Target, effector-associated constant component EACC1 from Streptomyces: MRVDVRVTAEADELRSLHNWLRADTDIRRSSSLTLQEQPPEPGQMGSLVDVIQLVTDNGWSAASFVVALAAWKRTRPQDPRIEIRRGDTVIVLTQCSDDEIDRVVRALETPAADAAPEA

Starting design, a 75-residue minibinder: SDEEEDERLERIAFILKRRLRRLERILRELDREIERTGSEEAKRRFRFYQKEYIYYLKLYLAVKRELERRARERQ

Backbone model:
């Protein structure tokens, strides 16, 4: 399972995110993370985009990753923008309410191809 | 009884939500301290409370899911 995350924030916030993710032993043990900074766009001050790719063998690890992202966003004063992509599913974390987090976690725990034929 | 189990789960959810709010405050305060001073002790405490927060958030979401499932079964 591959989950791509785009985070738009100032450099200090992205450094905080990287430290947050590196400190989570469950993510490090069960997943491969790729972190890639993109240069600032001309005329845009202070904002960067990171692309974080999680590769994992189960939905529980992907759900843990989403919980860790949402938890980080909840603790930030600047309310960084987070976009989560798995296949055709694209989710923007906004309020990071308990209900929003639960919906995103459920989406990632369910196999993308869940359209088994019904008898 | 099903009512007693629902009440127990609601109480657990309330306790977990309160704990999550406290952990959020602690993490914000530690983040500010780390940014201001670079304290290694603050960094160690931050990592500890990060693990606690993520664990209890997962547990809280599981309890809420069970309450929702039980509510749907009563319809």
């Amino acid at each position: 399972m591959r989950v791509d995350v785009r985070v738009t924030a100032e450099a200090d916030e992205l450094r905080s995110l990287h430290n947050w993710l590196r400190a989570d032993t469950d993510i490090r043990r069960s997943s491969s993370l790729t972190l890639q900074e993109q240069p600032p766009e001309p005329g845009q001050m202070g904002s960067l985009v990171d692309v974080i790719q999680l590769v994992t063998d189960n939905g529980w690890s992907a759900a843990s990753f989403v919980v860790a992202l949402a938890a980080w966003k909840r603790t930030r004063p600047q309310d960084p923008r987070i976009e989560i992509r798995r296949g055709d599913t694209v989710i923007v974390l906004t309020q990071c309410s308990d209900d929003e987090i639960d919906r995103v976690v459920r989406a990632l725990e369910t196999p993308a191809a869940d359209a088994a034929p019904e008898a | 009884s099903d009512e007693e189990e629902d009440e127990r789960l609601e109480r657990i959810a309330f306790i977990l939500k309160r704990r999550l709010r406290r952990l959020e405050r602690i993490l914000r305060e530690l983040d500010r301290e780390i940014e201001r001073t670079g304290s290694e002790e603050a960094k160690r405490r931050f990592r500890f409370y990060q693990k606690e927060y993520i664990y209890y958030l997962k547990l809280y979401l599981a309890v809420k899911r069970e309450l929702e499932r039980r509510a749907r079964e009563r319809q």

The site is mostly helical. It includes the target's aromatic Trp20, a nonpolar patch at Val67, Ala68 and Ala71, the basic Arg74, Arg76 and Arg106, and the acidic Asp98, Asp99, Asp102 and Glu109. The binder meets it with two helices.

All structures and binding effects here are predicted in silico, not measured. Each variant is made from the best design so far, the incumbent, and compared with it.

## Variant 1: position 64

With leucine in place of the binder's Lys64, predicted affinity declines. On helix 2, the lysine forms a salt bridge with the target's Asp99. The variant cannot be placed reliably, but leucine has no charge to offer, so losing that pairing is the likely cost.

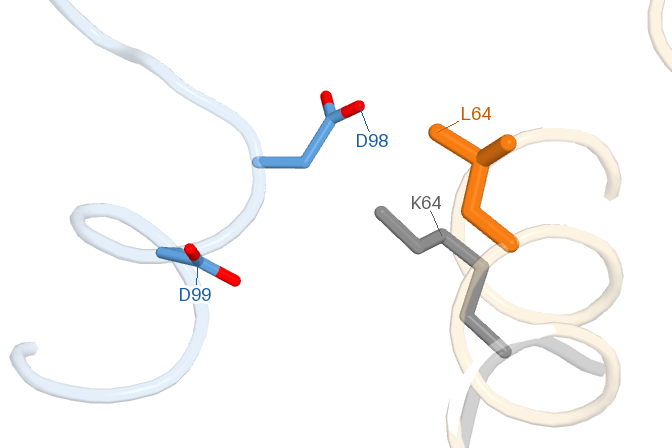
Leucine in place of Lys64 near the target's Asp98 and Asp99, with the old side chain gray, the new one orange and target residues blue. The close-ups each come from a single predicted structure, whose polar contacts are dashed; only those that persist from model to model count as bonds in the text.

## Variant 2: positions 28, 53, 61 and 68

Serine in place of Arg28, arginine in place of Tyr53, phenylalanine in place of Leu61 and arginine in place of Glu68 together give far worse predicted binding. In the incumbent, Arg28 and Tyr53 hydrogen-bond to the target's Arg74, Leu61 rests against its Asp102, and Glu68 pairs with its Arg106. The new arginines could face repulsion from those basic residues, though no dependable model shows which substitution matters.

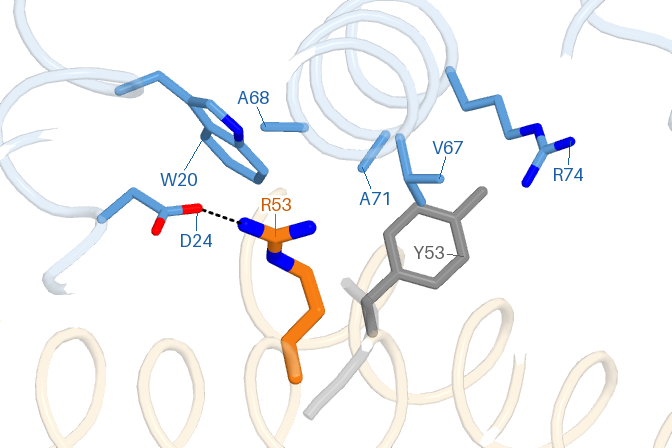
Arginine in place of Tyr53, with the target's Val67, Ala71 and Arg74.

## Variant 3: position 58

If we introduce tyrosine in place of Lys58, we see looser predicted binding. The lysine lies along the target's Trp60 and Val67 and hydrogen-bonds to its Ser64. The variant's position is uncertain, but a rigid ring may fit this spot less well than a slender, flexible chain.

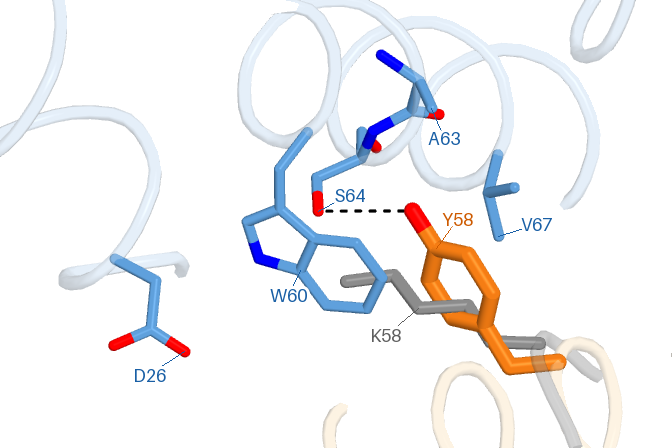
Tyrosine in place of Lys58, with the target's Trp60, Ser64 and Val67.

## Variant 4: positions 61 and 65

What asparagine in place of Leu61 and histidine in place of Arg65 do to predicted binding is weaken it. Both original residues touch the target's Asp102, and Arg65 forms salt bridges with it and with Glu109. No trustworthy structure emerges, but histidine, shorter and mostly neutral, is unlikely to keep those bridges, and asparagine offers less nonpolar surface.

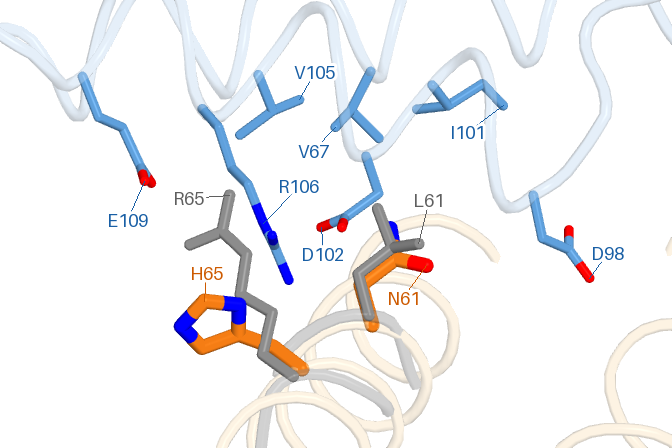
Asparagine in place of Leu61 and histidine in place of Arg65, laid onto the earlier design's pose near the target's Asp102, Arg106 and Glu109.

## Variant 5: positions 50 and 64

After we put phenylalanine in place of Gln50 and leucine in place of Lys64, predicted affinity is far lower. Gln50 lies against the target's Trp20 and hydrogen-bonds to its backbone, which a phenylalanine side chain cannot do. The binding mode is unresolved, but the drop exceeds that from Leu64 alone, suggesting that Phe50 adds a cost in this setting.

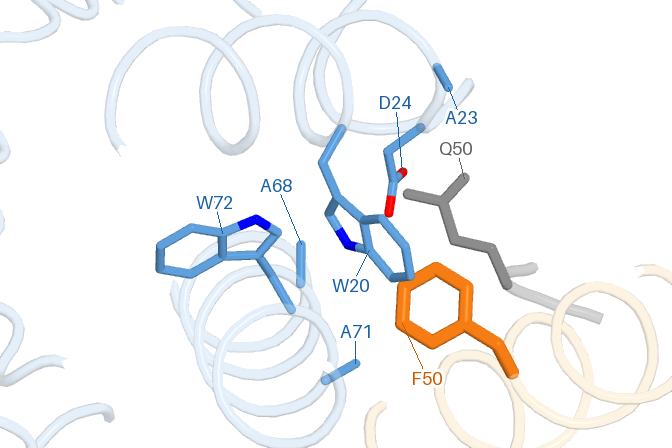
Phenylalanine in place of Gln50, with the target's Trp20, Ala23, Asp24 and Ala68.

## Variant 6: positions 24 and 50

Grafting tyrosine in place of Glu24 and arginine in place of Gln50 onto the incumbent greatly loosens its predicted grip. Tyrosine cannot keep the salt bridge from Glu24, on helix 1, to the target's Arg74, and arginine brings bulk and charge beside its Trp20. Either could be responsible, and the new contacts are uncertain.

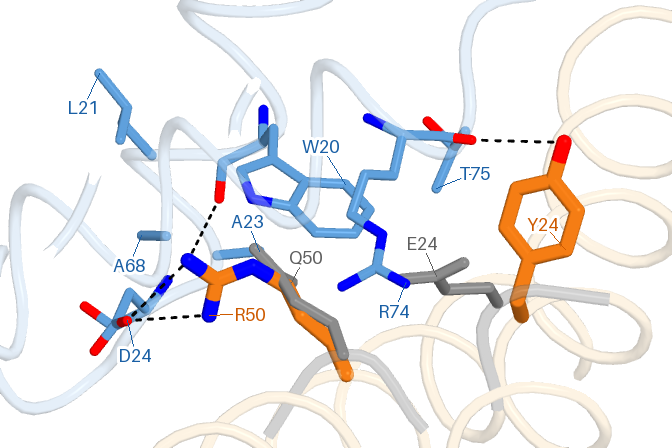
Tyrosine in place of Glu24 and arginine in place of Gln50, with the target's Trp20, Asp24 and Arg74.

## Variant 7: positions 46, 50, 53 and 57

With glutamine in place of Phe46 and phenylalanine in place of each of Gln50, Tyr53 and Leu57, affinity improves in silico. This variant becomes the incumbent.

Gln46 still touches the target's Trp20, while Phe50 gives up the backbone hydrogen bond and spans Trp20 and Ala68. Phe53 loses the hydrogen bond to the target's Arg74 but covers Val67 as well as Ala71. Where Leu57 met only the target's Val67, Phe57 also reaches Asp98 and Ile101. Broader nonpolar coverage plausibly explains the gain, though no single substitution can take the credit.

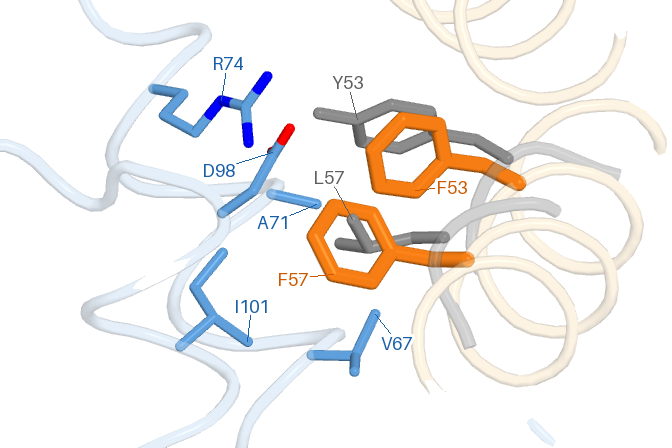
Phenylalanine in place of Tyr53 and Leu57, with the target's Val67, Ala71, Asp98 and Ile101.

## Variant 8: positions 21 and 46

Aspartate in place of Arg21 and phenylalanine in place of Gln46 give better predicted binding, and both are carried forward. Position 21 has no lasting target contact either way. The restored Phe46 adds the target's Ala23 to its contact with Trp20, and the binder's Asp31 gains a hydrogen bond to that tryptophan. Closer packing may help, but so may the shift in overall charge.

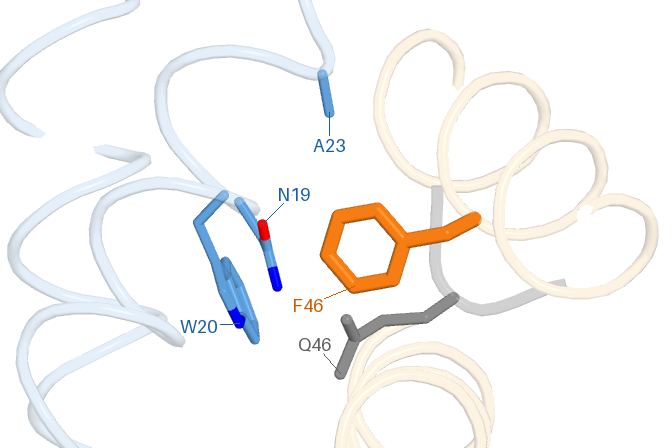
Phenylalanine in place of Gln46, with the target's Asn19, Trp20 and Ala23.

## Variant 9: position 50

If we introduce leucine in place of Phe50, we see tighter predicted binding, and the incumbent changes again. The phenylalanine touches the target's Trp20, Ala23, Asp24 and Ala68, whereas leucine keeps only Trp20. More contact is therefore not always better: the ring may crowd this spot, while a smaller nonpolar side chain lets the helix settle.

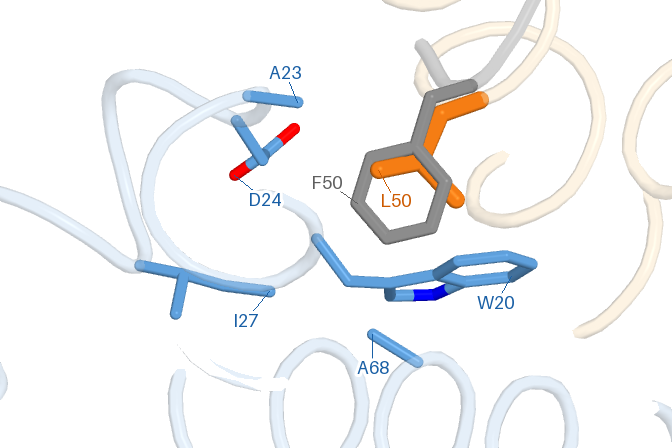
Leucine in place of Phe50, with the target's Trp20, Ala23, Asp24 and Ala68.

## Variant 10: position 46

What asparagine in place of Phe46 does to predicted binding is leave it about as is, so the incumbent stays. The ring's contacts with the target's Trp20 and Ala23 give way to a faint brush with Asn19 and Trp20. Elsewhere, the binder's Arg28 gains a hydrogen bond to the target's Arg74 backbone, and Ile54 reaches the target's Val67. These may compensate, or the ring may simply contribute little.

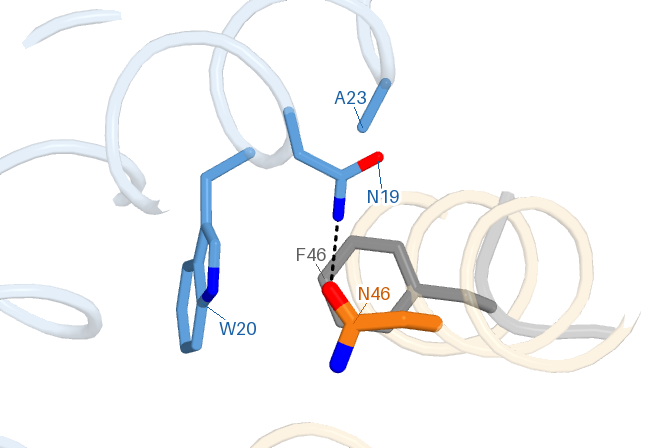
Asparagine in place of Phe46, with the target's Asn19, Trp20 and Ala23.

## Variant 11: positions 58 and 64

After we put arginine in place of Lys58 and leucine in place of Lys64, predicted affinity is far lower. Lys58 now hydrogen-bonds to the target's Ser64 and Trp60 backbone, and arginine's broader tip may not fit there. Leu64 again forfeits the bridge to the target's Asp99. Without a reliable structure, the blame cannot be divided.

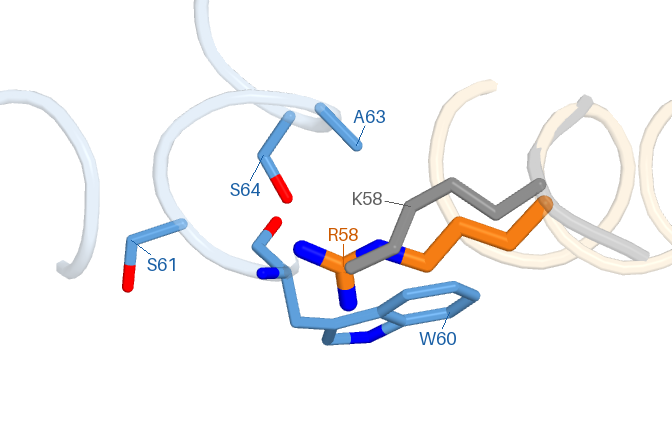
Arginine in place of Lys58, laid onto the earlier design's pose near the target's Trp60, Ala63 and Ser64.

## Variant 12: positions 31 and 64

Grafting glutamate in place of Asp31 and leucine in place of Lys64 onto the incumbent greatly loosens its predicted grip. On helix 1, Asp31 sits against the target's Trp20 and pairs with its Arg76. The variant finds no convincing placement. Glutamate's extra length may add to the cost of removing the lysine's charge.

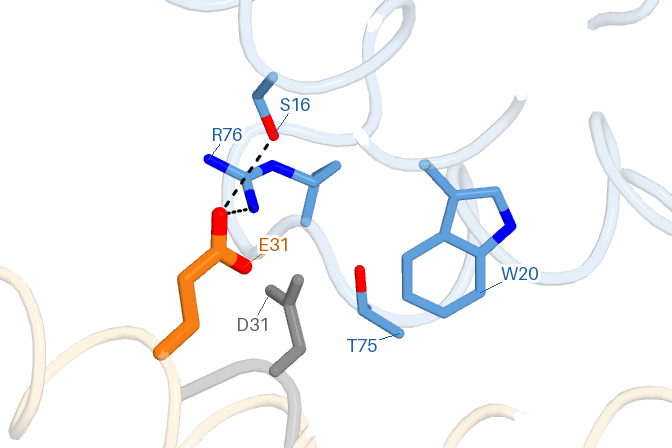
Glutamate in place of Asp31, with the target's Ser16, Trp20 and Arg76.

## Variant 13: positions 31 and 50

With glutamate in place of Asp31 and phenylalanine in place of Leu50, affinity declines sharply in silico. Glu31 keeps the bridge to the target's Arg76 and hydrogen-bonds to its Ser16 and Trp20, while Phe50 regains its wider footprint. These contacts do not explain the loss, though returning to Phe50 undoes a substitution that helped on its own.

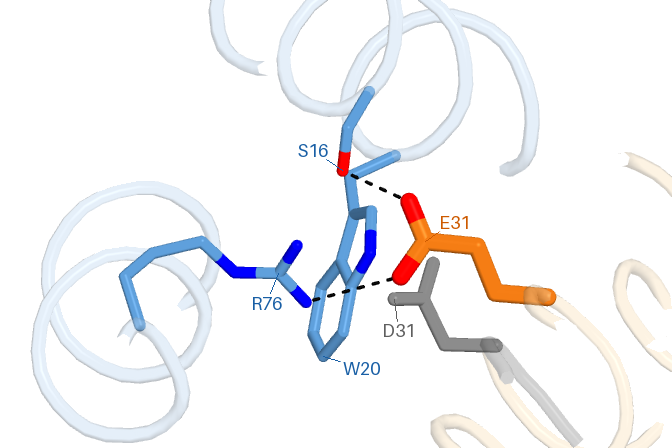
Glutamate in place of Asp31, with the target's Ser16, Trp20 and Arg76.

## Variant 14: positions 17, 53, 60 and 68

Serine in place of Lys17, serine in place of Phe53, tryptophan in place of Tyr60 and glutamine in place of Glu68 give far worse predicted binding. Lys17 and Tyr60 normally hold the target's Asp98, Phe53 covers its Val67 and Ala71, and Glu68 pairs with its Arg106. The substitutions remove charges, a hydroxyl and nonpolar bulk at once, and no credible structure separates their effects.

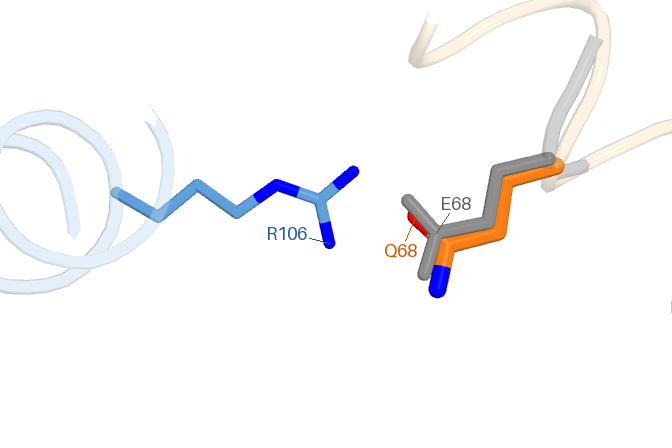
Glutamine in place of Glu68, laid onto the earlier design's pose beside the target's Arg106.

## Variant 15: positions 31 and 58

If we introduce glutamate in place of Asp31 and arginine in place of Lys58, we see much looser predicted binding. Both keep their charge, so side-chain length and shape may matter near the target's Arg76 and Ser64. The new contacts are unresolved, and neither substitution is tested alone.

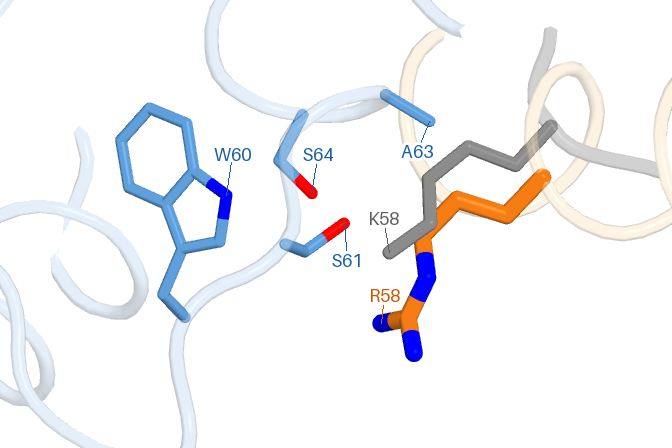
Arginine in place of Lys58, with the target's Trp60, Ala63 and Ser64.

## Variant 16: positions 22 and 53

What isoleucine in place of Arg22 and tyrosine in place of Phe53 do to predicted binding is leave it roughly unchanged, and neither is kept. Position 22 stays clear of the target. Tyr53 covers the target's Val67 and Ala71 as phenylalanine does and restores the hydrogen bond to Arg74, suggesting that the ring matters more than the hydroxyl.

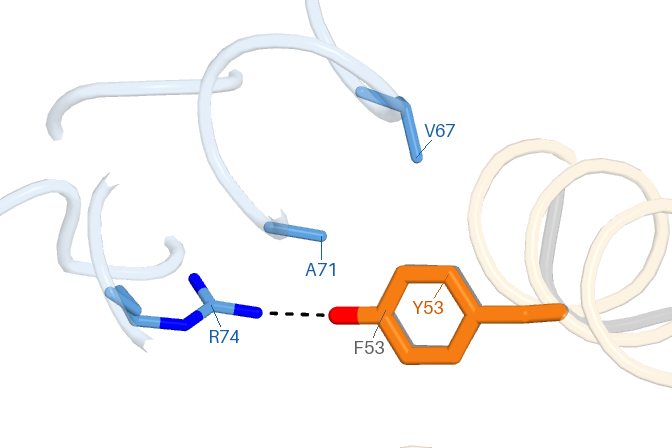
Tyrosine in place of Phe53, with the target's Val67, Ala71 and Arg74.

## The resulting design

The best design overall is variant 9: SDEEEDERLERIAFILKRRLDRLERILRELDREIERTGSEEAKRRFRFYLKEFIYYFKLYLAVKRELERRARERQ

It differs from the start by Asp21, Leu50, Phe53 and Phe57. Its interface is modelled with confidence, and its predicted binding is far better.

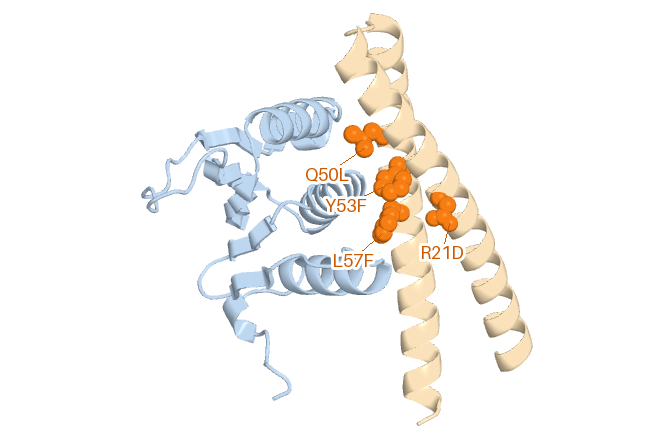
The whole final complex, with the target pale blue, the binder pale orange and side chains that differ from the start as orange spheres.

## What this target wants

The predictions favor a nonpolar center on binder helix 2: leucine rather than phenylalanine at 50, against the target's Trp20, and aromatic rings at 53 and 57, over its Val67, Ala71 and Ile101. Position 53 accepts phenylalanine or tyrosine, and position 46 tolerates asparagine.

Around that center, they favor complementary charges. The binder's Lys17, Lys64 and Arg65 meet the target's Asp98, Asp99, Asp102 and Glu109, while its Glu24, Asp31 and Glu68 meet the target's Arg74, Arg76 and Arg106. Binder Lys58 supplies hydrogen bonds near the target's Trp60 and Ser64.

The clearest things to avoid are leucine at 64 and tyrosine at 58, each unfavorable alone. Variants that strip other charge pairs, or carry Glu31 or Arg58, also fare poorly in prediction, although those substitutions appear only in combination.